# Side-chain swaps in a nanobody against a PadR family regulator

The target was a PadR family transcriptional regulator from Actinomycetes.

Target sequence: MSQDIPVTGYAILGLLTFGDELTGYEIKQRADVTLRFYWVSPAMSQIYTELRRLADHGLVRADSRADGGRDVTTYAITAAGEDALRSWMDETPAGFPVLKHTVLLRLLVGHATEPQQSRRMLHDYLIELDQALHDLSEVRESLRGADGHGQPFRFPSLVADWGLDHFAAEARHARRALESLAETDSETDSETDSETGGGGGRAAE

Starting nanobody, numbered sequentially along the chain: QLQLVESGGGLVQAGGSMRLSCAASRNIKSAEMGWHRQAPGKQRELVAKIWGDSTTYADSVKGRFTISRDNTKNTVYLQMNSLKVEDTAVYYCAAKLFFQNNDYWGQGTQVTVSS

The predicted pose of the binder on its target:
Amino acid sequence: MSQDIPVTGYAILGLLTFGDELTGYEIKQRADVTLRFYWVSPAMSQIYTELRRLADHGLVRADSRADGGRDVTTYAITAAGEDALRSWMDETPAGFPVLKHTVLLRLLVGHATEPQQSRRMLHDYLIELDQALHDLSEVRESLRGADGHGQPFRFPSLVADWGLDHFAAEARHARRALESLAETDSETDSETDSETGGGGGRAAE
Amino acid sequence: QLQLVESGGGLVQAGGSMRLSCAASRNIKSAEMGWHRQAPGKQRELVAKIWGDSTTYADSVKGRFTISRDNTKNTVYLQMNSLKVEDTAVYYCAAKLFFQNNDYWGQGTQVTVSS
Repeated sequence: MSQDIPVTGYAILGLLTFGDELTGYEIKQRADVTLRFYWVSPAMSQIYTELRRLADHGLVRADSRADGGRDVTTYAITAAGEDALRSWMDETPAGFPVLKHTVLLRLLVGHATEPQQSRRMLHDYLIELDQALHDLSEVRESLRGADGHGQPFRFPSLVADWGLDHFAAEARHARRALESLAETDSETDSETDSETGGGGGRAAE
Repeated sequence: QLQLVESGGGLVQAGGSMRLSCAASRNIKSAEMGWHRQAPGKQRELVAKIWGDSTTYADSVKGRFTISRDNTKNTVYLQMNSLKVEDTAVYYCAAKLFFQNNDYWGQGTQVTVSS
């Protein structure tokens, strides 16, 4: 029974628990602003596939209406959907996260490429981390005033605070790694400066 | 697309009262809802907003205006009392859906306060 709904389905179901009726596009926007930082924001086609599966199981209700001269379908969680989500959360172990960190993977085997390639990767990662910190900070600020005790947005705010701490730590680690690689390159560069034709000392150029 | 439709504006004498309504085209319980206004030649400014149990008012309207919300009707209200000529403006309903990158706006309703 619960095996018929994938984790992506439960994630989408979770995005519908805040009391809103949302279009598929609005669900995508919500996934982009939330799930992207901690898991994955599914493509639009996957979102519609999962919404169809959820509706087939009675976990969401689809409602079509005219809106500005077009048919618009919105989705809302049902009581059965709330029960299913709760049962899945209560009965399925969360499990220990598997870290699929491509930057760390490539750094682990960094001896297989040129040092400048690893530095470029770390620099690009730092740019991405700065953007993620900025974006998640805006999400966290948007919760101000609605993240109080007993309000549902308290939990997204807790997760956002965790995410901000996580990305800040990632940036510290990446900077340390980049500095370590730069020190090695400086030692290598010093060894190449003897070419300028003055015996063992390169003329300072 | 979410649509917001304002109603209840019009002409009123100074010292009078008026209630604006803004109907949303669907249930958006988690949205922050608000009223903004724009007087001729001025920038649009926040008047009041409501999210959950939390309300916020511009200093110029505190004690005179009350924002409220009925989620069963998908409607937000602005009760305006002790109206002044300087309250004359186009009043716009706005919604910010939780976890969305965009705001939604109504077309506006004129409020004119005569002395």

Binding was never measured; all structures and outcomes here were predicted by computation.

## Step 1: R26->E/D53->H/F99->Q/Q100->L

Binder R26 (CDR1) formed a salt bridge with target E26, while D53 (CDR2) had no steady partner. In CDR3, F99 lay against target V33, V139 and L143, and Q100 hydrogen-bonded to the target's E26 backbone. If these swaps were made, the model predicted, the nanobody would bind far worse. No reliable pose emerged, and no individual swap could be blamed.

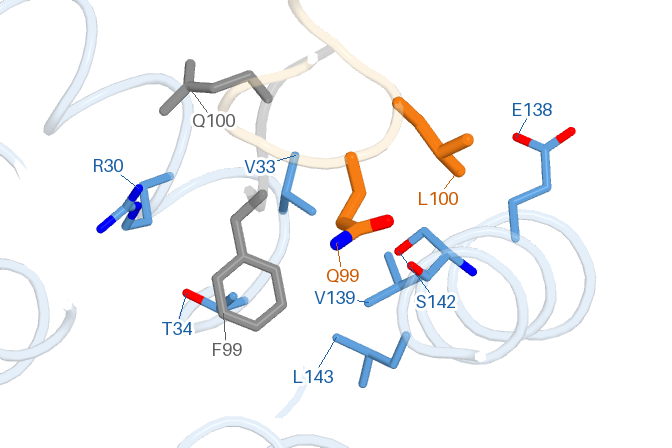
F99->Q/Q100->L overlaid on the parent's pose near target V33 and L143, with old side chains gray, new ones orange and target residues blue. In every panel, a dashed line is a polar contact in that particular model; a bond that most other predictions lack is treated as absent in the text.

## Step 2: F98->G

CDR3 residue F98 touched target L143 and F153, and its backbone hydrogen-bonded to target R30. Once it became glycine, the predicted interaction was roughly preserved, and the parent was retained. The backbone bond survived, suggesting that the ring was dispensable.

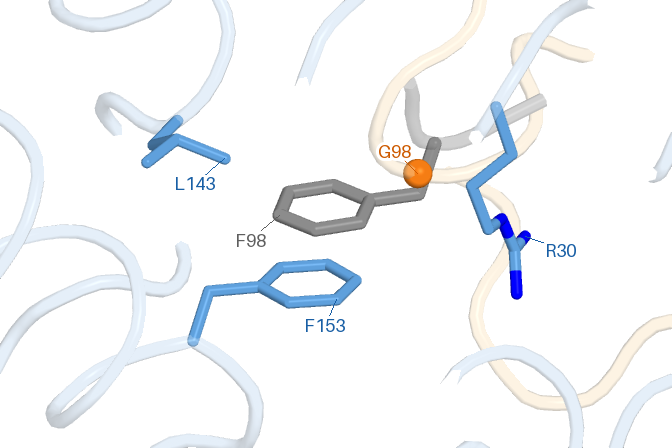
F98->G beside target R30, L143 and F153.

## Step 3: N27->Y/K29->S/S30->F/F99->L

CDR1 residues N27, K29 and S30 held the target's G19–E21 loop, while binder F99 covered its hydrophobic patch. In the presence of these swaps, modelled binding appeared greatly diminished. Without a dependable pose, the cause remained unresolved.

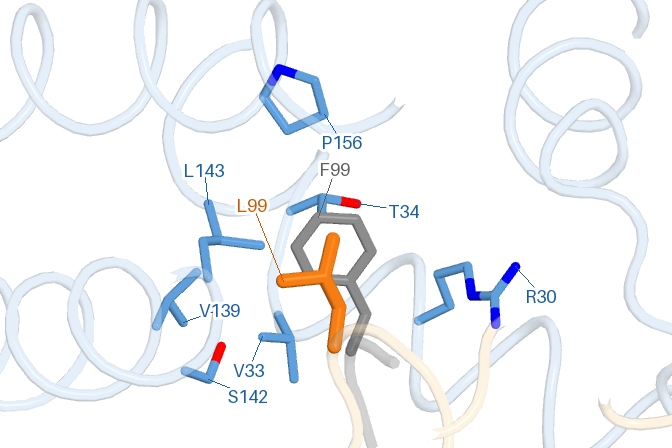
F99->L near target V33, V139 and L143.

## Step 4: L97->K

L97 in CDR3 only grazed target L22 and E26. If lysine replaced it, binding was expected to be far worse. The binder could not be placed confidently; perhaps a charge was poorly tolerated beside target L22 and R30.

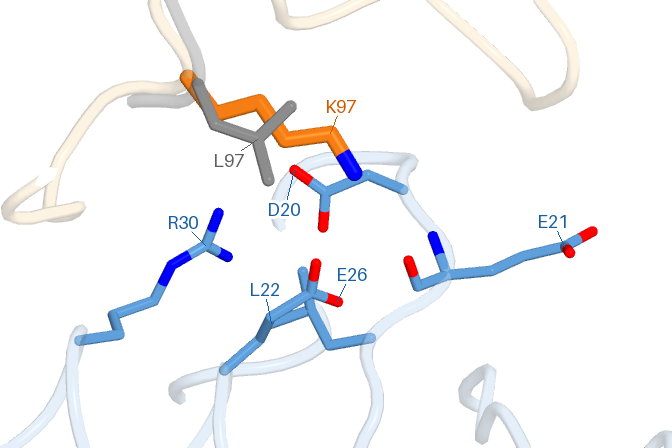
L97->K near target L22, E26 and R30.

## Step 5: F99->R

Binder F99 touched target R30, V33, T34, V139, L143 and P156. Once arginine was introduced, the computed interaction was undermined. It hydrogen-bonded to target T34 but lost V139, L143 and P156, suggesting that hydrophobic coverage mattered more.

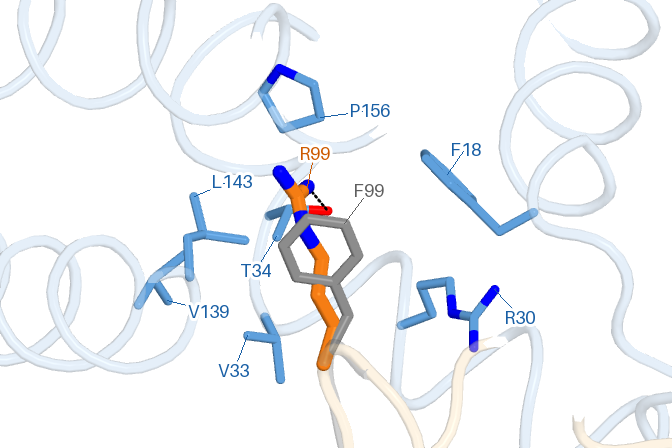
F99->R among target T34, V139 and L143.

## Step 6: W51->I

W51 in CDR2 rested against target S142, L143, A146 and F153. With isoleucine present, predicted binding appeared enhanced, and this variant became the parent. I51 still touched target A146 and F153, binder D53 gained a hydrogen bond to target Q151, and binder S54 reached target G145. The smaller side chain probably let CDR2 settle closer.

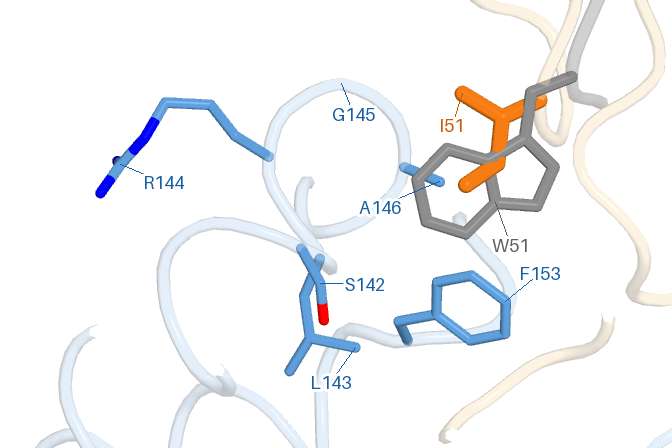
W51->I beside target S142, A146 and F153.

## Step 7: F99->Y

Binder F99 occupied the patch around target V33 and L143. If it became tyrosine, the nanobody was predicted to bind about equally well, so the parent stayed. Y99 kept the contacts except target P156, suggesting that either ring suited the patch.

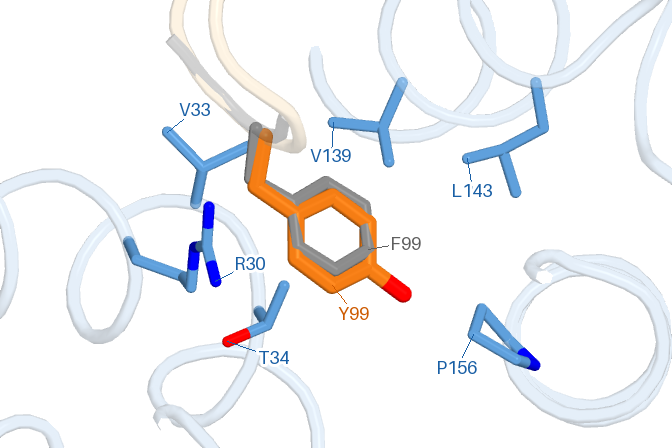
F99->Y among target V33, L143 and P156.

## Step 8: Q100->L

Binder Q100 hydrogen-bonded to the target's E26 backbone and touched its Q29. Once leucine took its place, the modelled interaction weakened. L100 touched both residues but could not supply that bond, a likely cause. CDR2 also lost its links from D53 and S54.

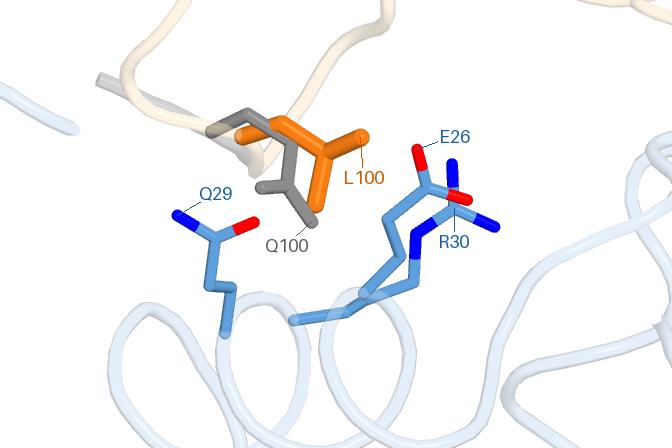
Q100->L beside target E26, Q29 and R30.

## Step 9: N27->A

In the parent, binder N27 hydrogen-bonded to the target's G19 backbone and paired backbone to backbone with target E21. In the presence of alanine, computed binding appeared enhanced, and the swap was carried forward. The E21 pairing persisted and the G19 bond disappeared, so the contacts did not explain the gain.

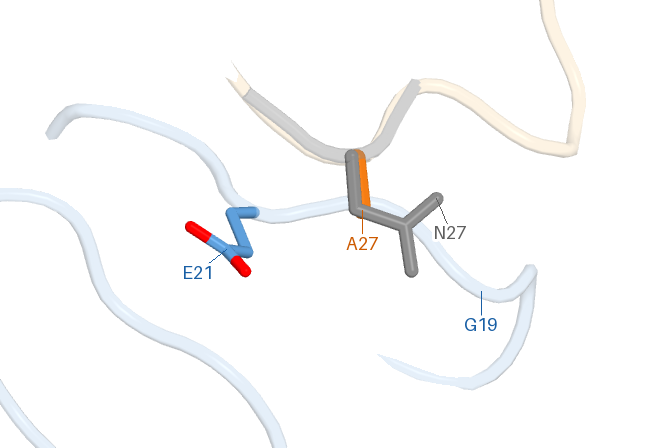
N27->A beside target G19 and E21.

## Step 10: A31->F

A31 in CDR1 scarcely reached target D20. If phenylalanine was placed there, the nanobody was expected to bind far worse. No trustworthy pose resulted; the ring may not have fitted among the parent's surrounding side chains.

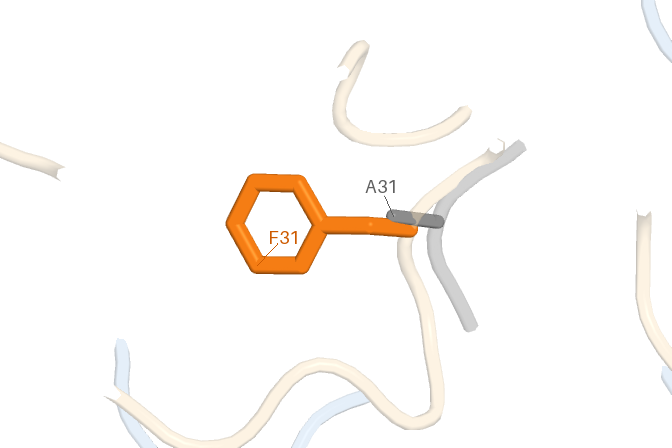
A31->F, with no target residue near enough to draw.

## Step 11: S30->G

Binder S30 hydrogen-bonded to target D20 through backbone and side chain, and touched target F18 and F153. Once it became glycine, the predicted interaction was undermined. G30 made only a backbone bond to target F18, and binder A27 and K29 lost their backbone bonds. Serine probably kept CDR1 aligned with the target loop.

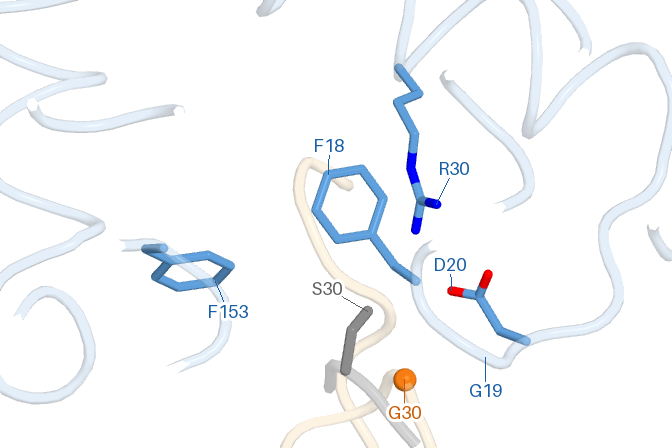
S30->G beside target F18, D20 and F153.

## Step 12: I51->T

Binder I51 now lay against target G145 and A146. With threonine present, modelled binding appeared sharply diminished. T51 retained only target A146. A smaller, more polar side chain may have covered this loop poorly, although the contact change seemed modest for so large a loss.

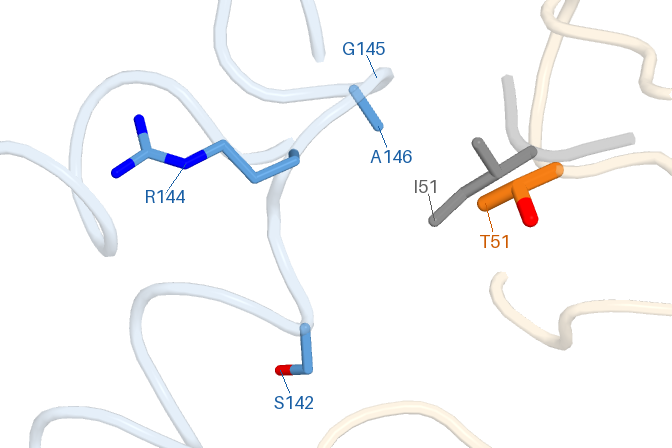
I51->T beside target G145 and A146.

## Step 13: K29->A/S30->G/I51->L/F99->Y

Binder K29 and S30 held target D20, I51 met target A146, and F99 covered the patch around target V33. If all were swapped, predicted binding was far worse. No reliable pose was found. S30->G had been harmful alone and plausibly contributed, but the other effects could not be separated.

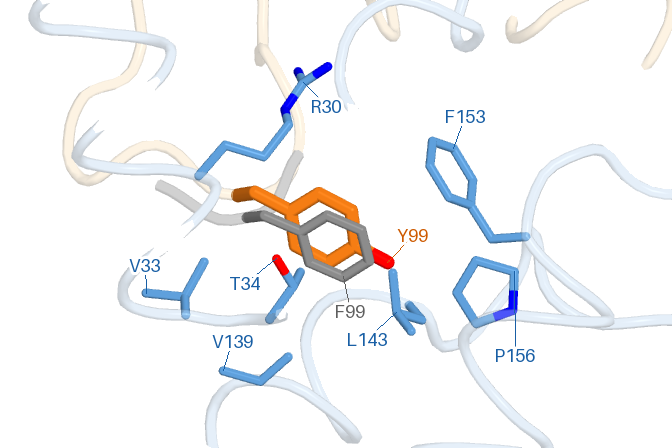
F99->Y near target V33, V139 and L143.

## Step 14: F98->H

Binder F98 still contacted target R30, L143 and F153. Once histidine was substituted, the computed interaction remained much like that of the parent, which was kept. H98 touched target F153 and hydrogen-bonded to the target's S142 backbone, perhaps offsetting the lost R30 bond.

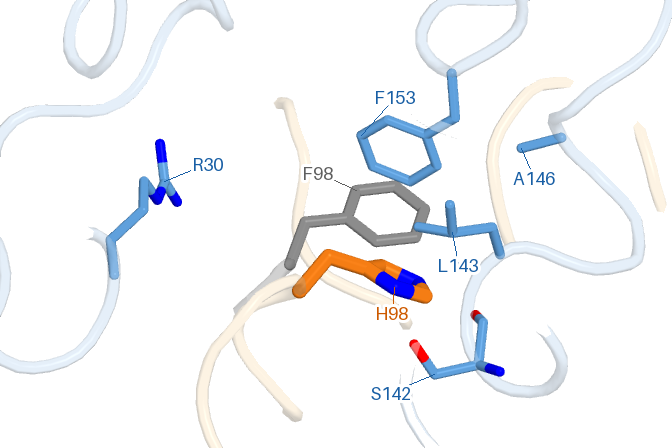
F98->H beside target R30, S142 and F153.

## Step 15: A27->R/A31->F/L97->F/F98->L

In CDR1, A27 paired with target E21 and A31 brushed target D20. In CDR3, L97 touched target E26, and F98 met target R30, L143 and F153. In the presence of these swaps, predicted binding appeared enhanced, and the variant became the parent.

R27 formed a salt bridge with target E21, despite the like charge of target R61 nearby. F31 lay against target D20 and L22, F97 spread over target L22, E26, Q29 and R30, and L98 made little contact. No swap could be credited individually. Since A31->F had fared badly alone, the accompanying changes may have accommodated its ring.

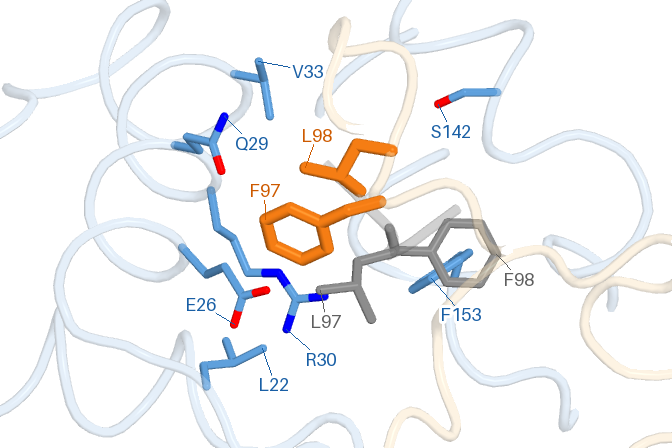
L97->F/F98->L near target L22, E26, R30 and F153.

## Step 16: S30->H

Binder S30 now hydrogen-bonded to target D20 and R30. If it became histidine, the nanobody was predicted to bind far worse. Its placement became uncertain, possibly because a ring could not fit where the small hydroxyl had bonded.

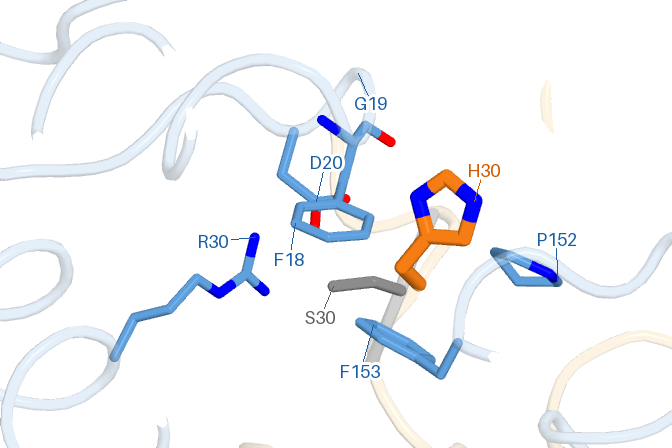
S30->H near target D20, R30 and F153.

## Step 17: K29->M/L98->I/F99->M/Q100->R

Binder K29 contacted target G19 and D20, and F99 touched target V33, E138 and V139; binder L98 and Q100 only skimmed the surface. Once these swaps were made, the modelled interaction was severely undermined. M29 kept the lysine's contacts, I98 reached target F153, M99 stayed on the hydrophobic patch and R100 remained peripheral. These contacts did not account for the loss.

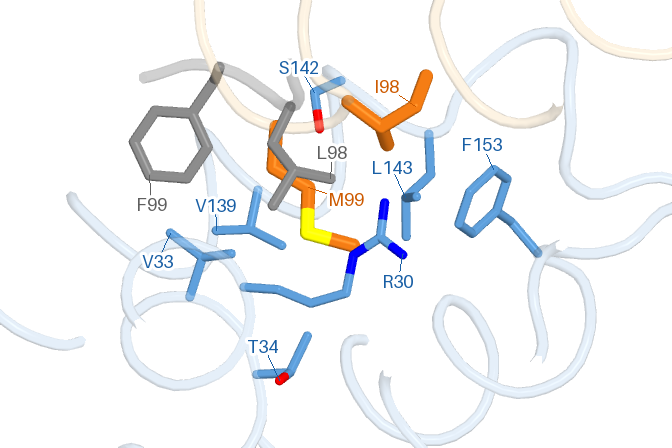
L98->I/F99->M among target V33, V139 and F153.

## The design with N27->R/A31->F/W51->I/L97->F/F98->L

The best design came from step 15, building on steps 6 and 9. It was predicted to bind far better than the starting nanobody, with moderate confidence in its interface.

Final sequence: QLQLVESGGGLVQAGGSMRLSCAASRRIKSFEMGWHRQAPGKQRELVAKIIGDSTTYADSVKGRFTISRDNTKNTVYLQMNSLKVEDTAVYYCAAKFLFQNNDYWGQGTQVTVSS

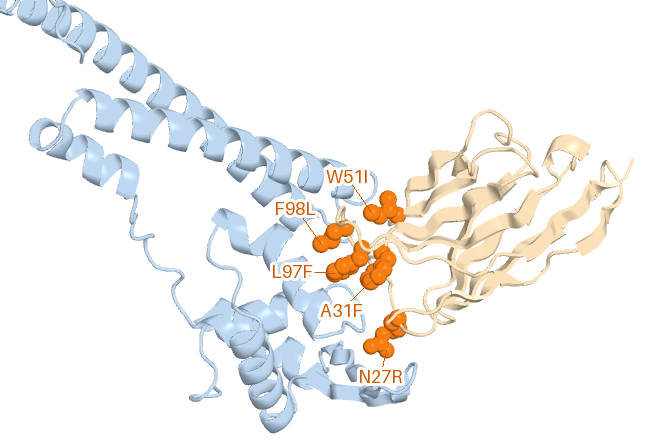
The final complex, with the target pale blue, the binder pale orange and side chains changed from the start as orange spheres.

In CDR1, the predictions favored backbone pairing with target D20 and E21, supported by a small hydrogen-bonding serine at binder position 30. In CDR2, they favored a medium-sized hydrophobic isoleucine at 51, against target A146. In CDR3, phenylalanine or tyrosine at 99 suited the patch around target V33 and V139. Rings at binder positions 31 and 97 suited target L22 when introduced together with R27 and L98, and position 98 tolerated varied side chains.

The predictions argued against glycine or histidine at binder position 30, threonine at 51, positive charge at 97 or 99, leucine at 100, and a ring added at 31 on its own.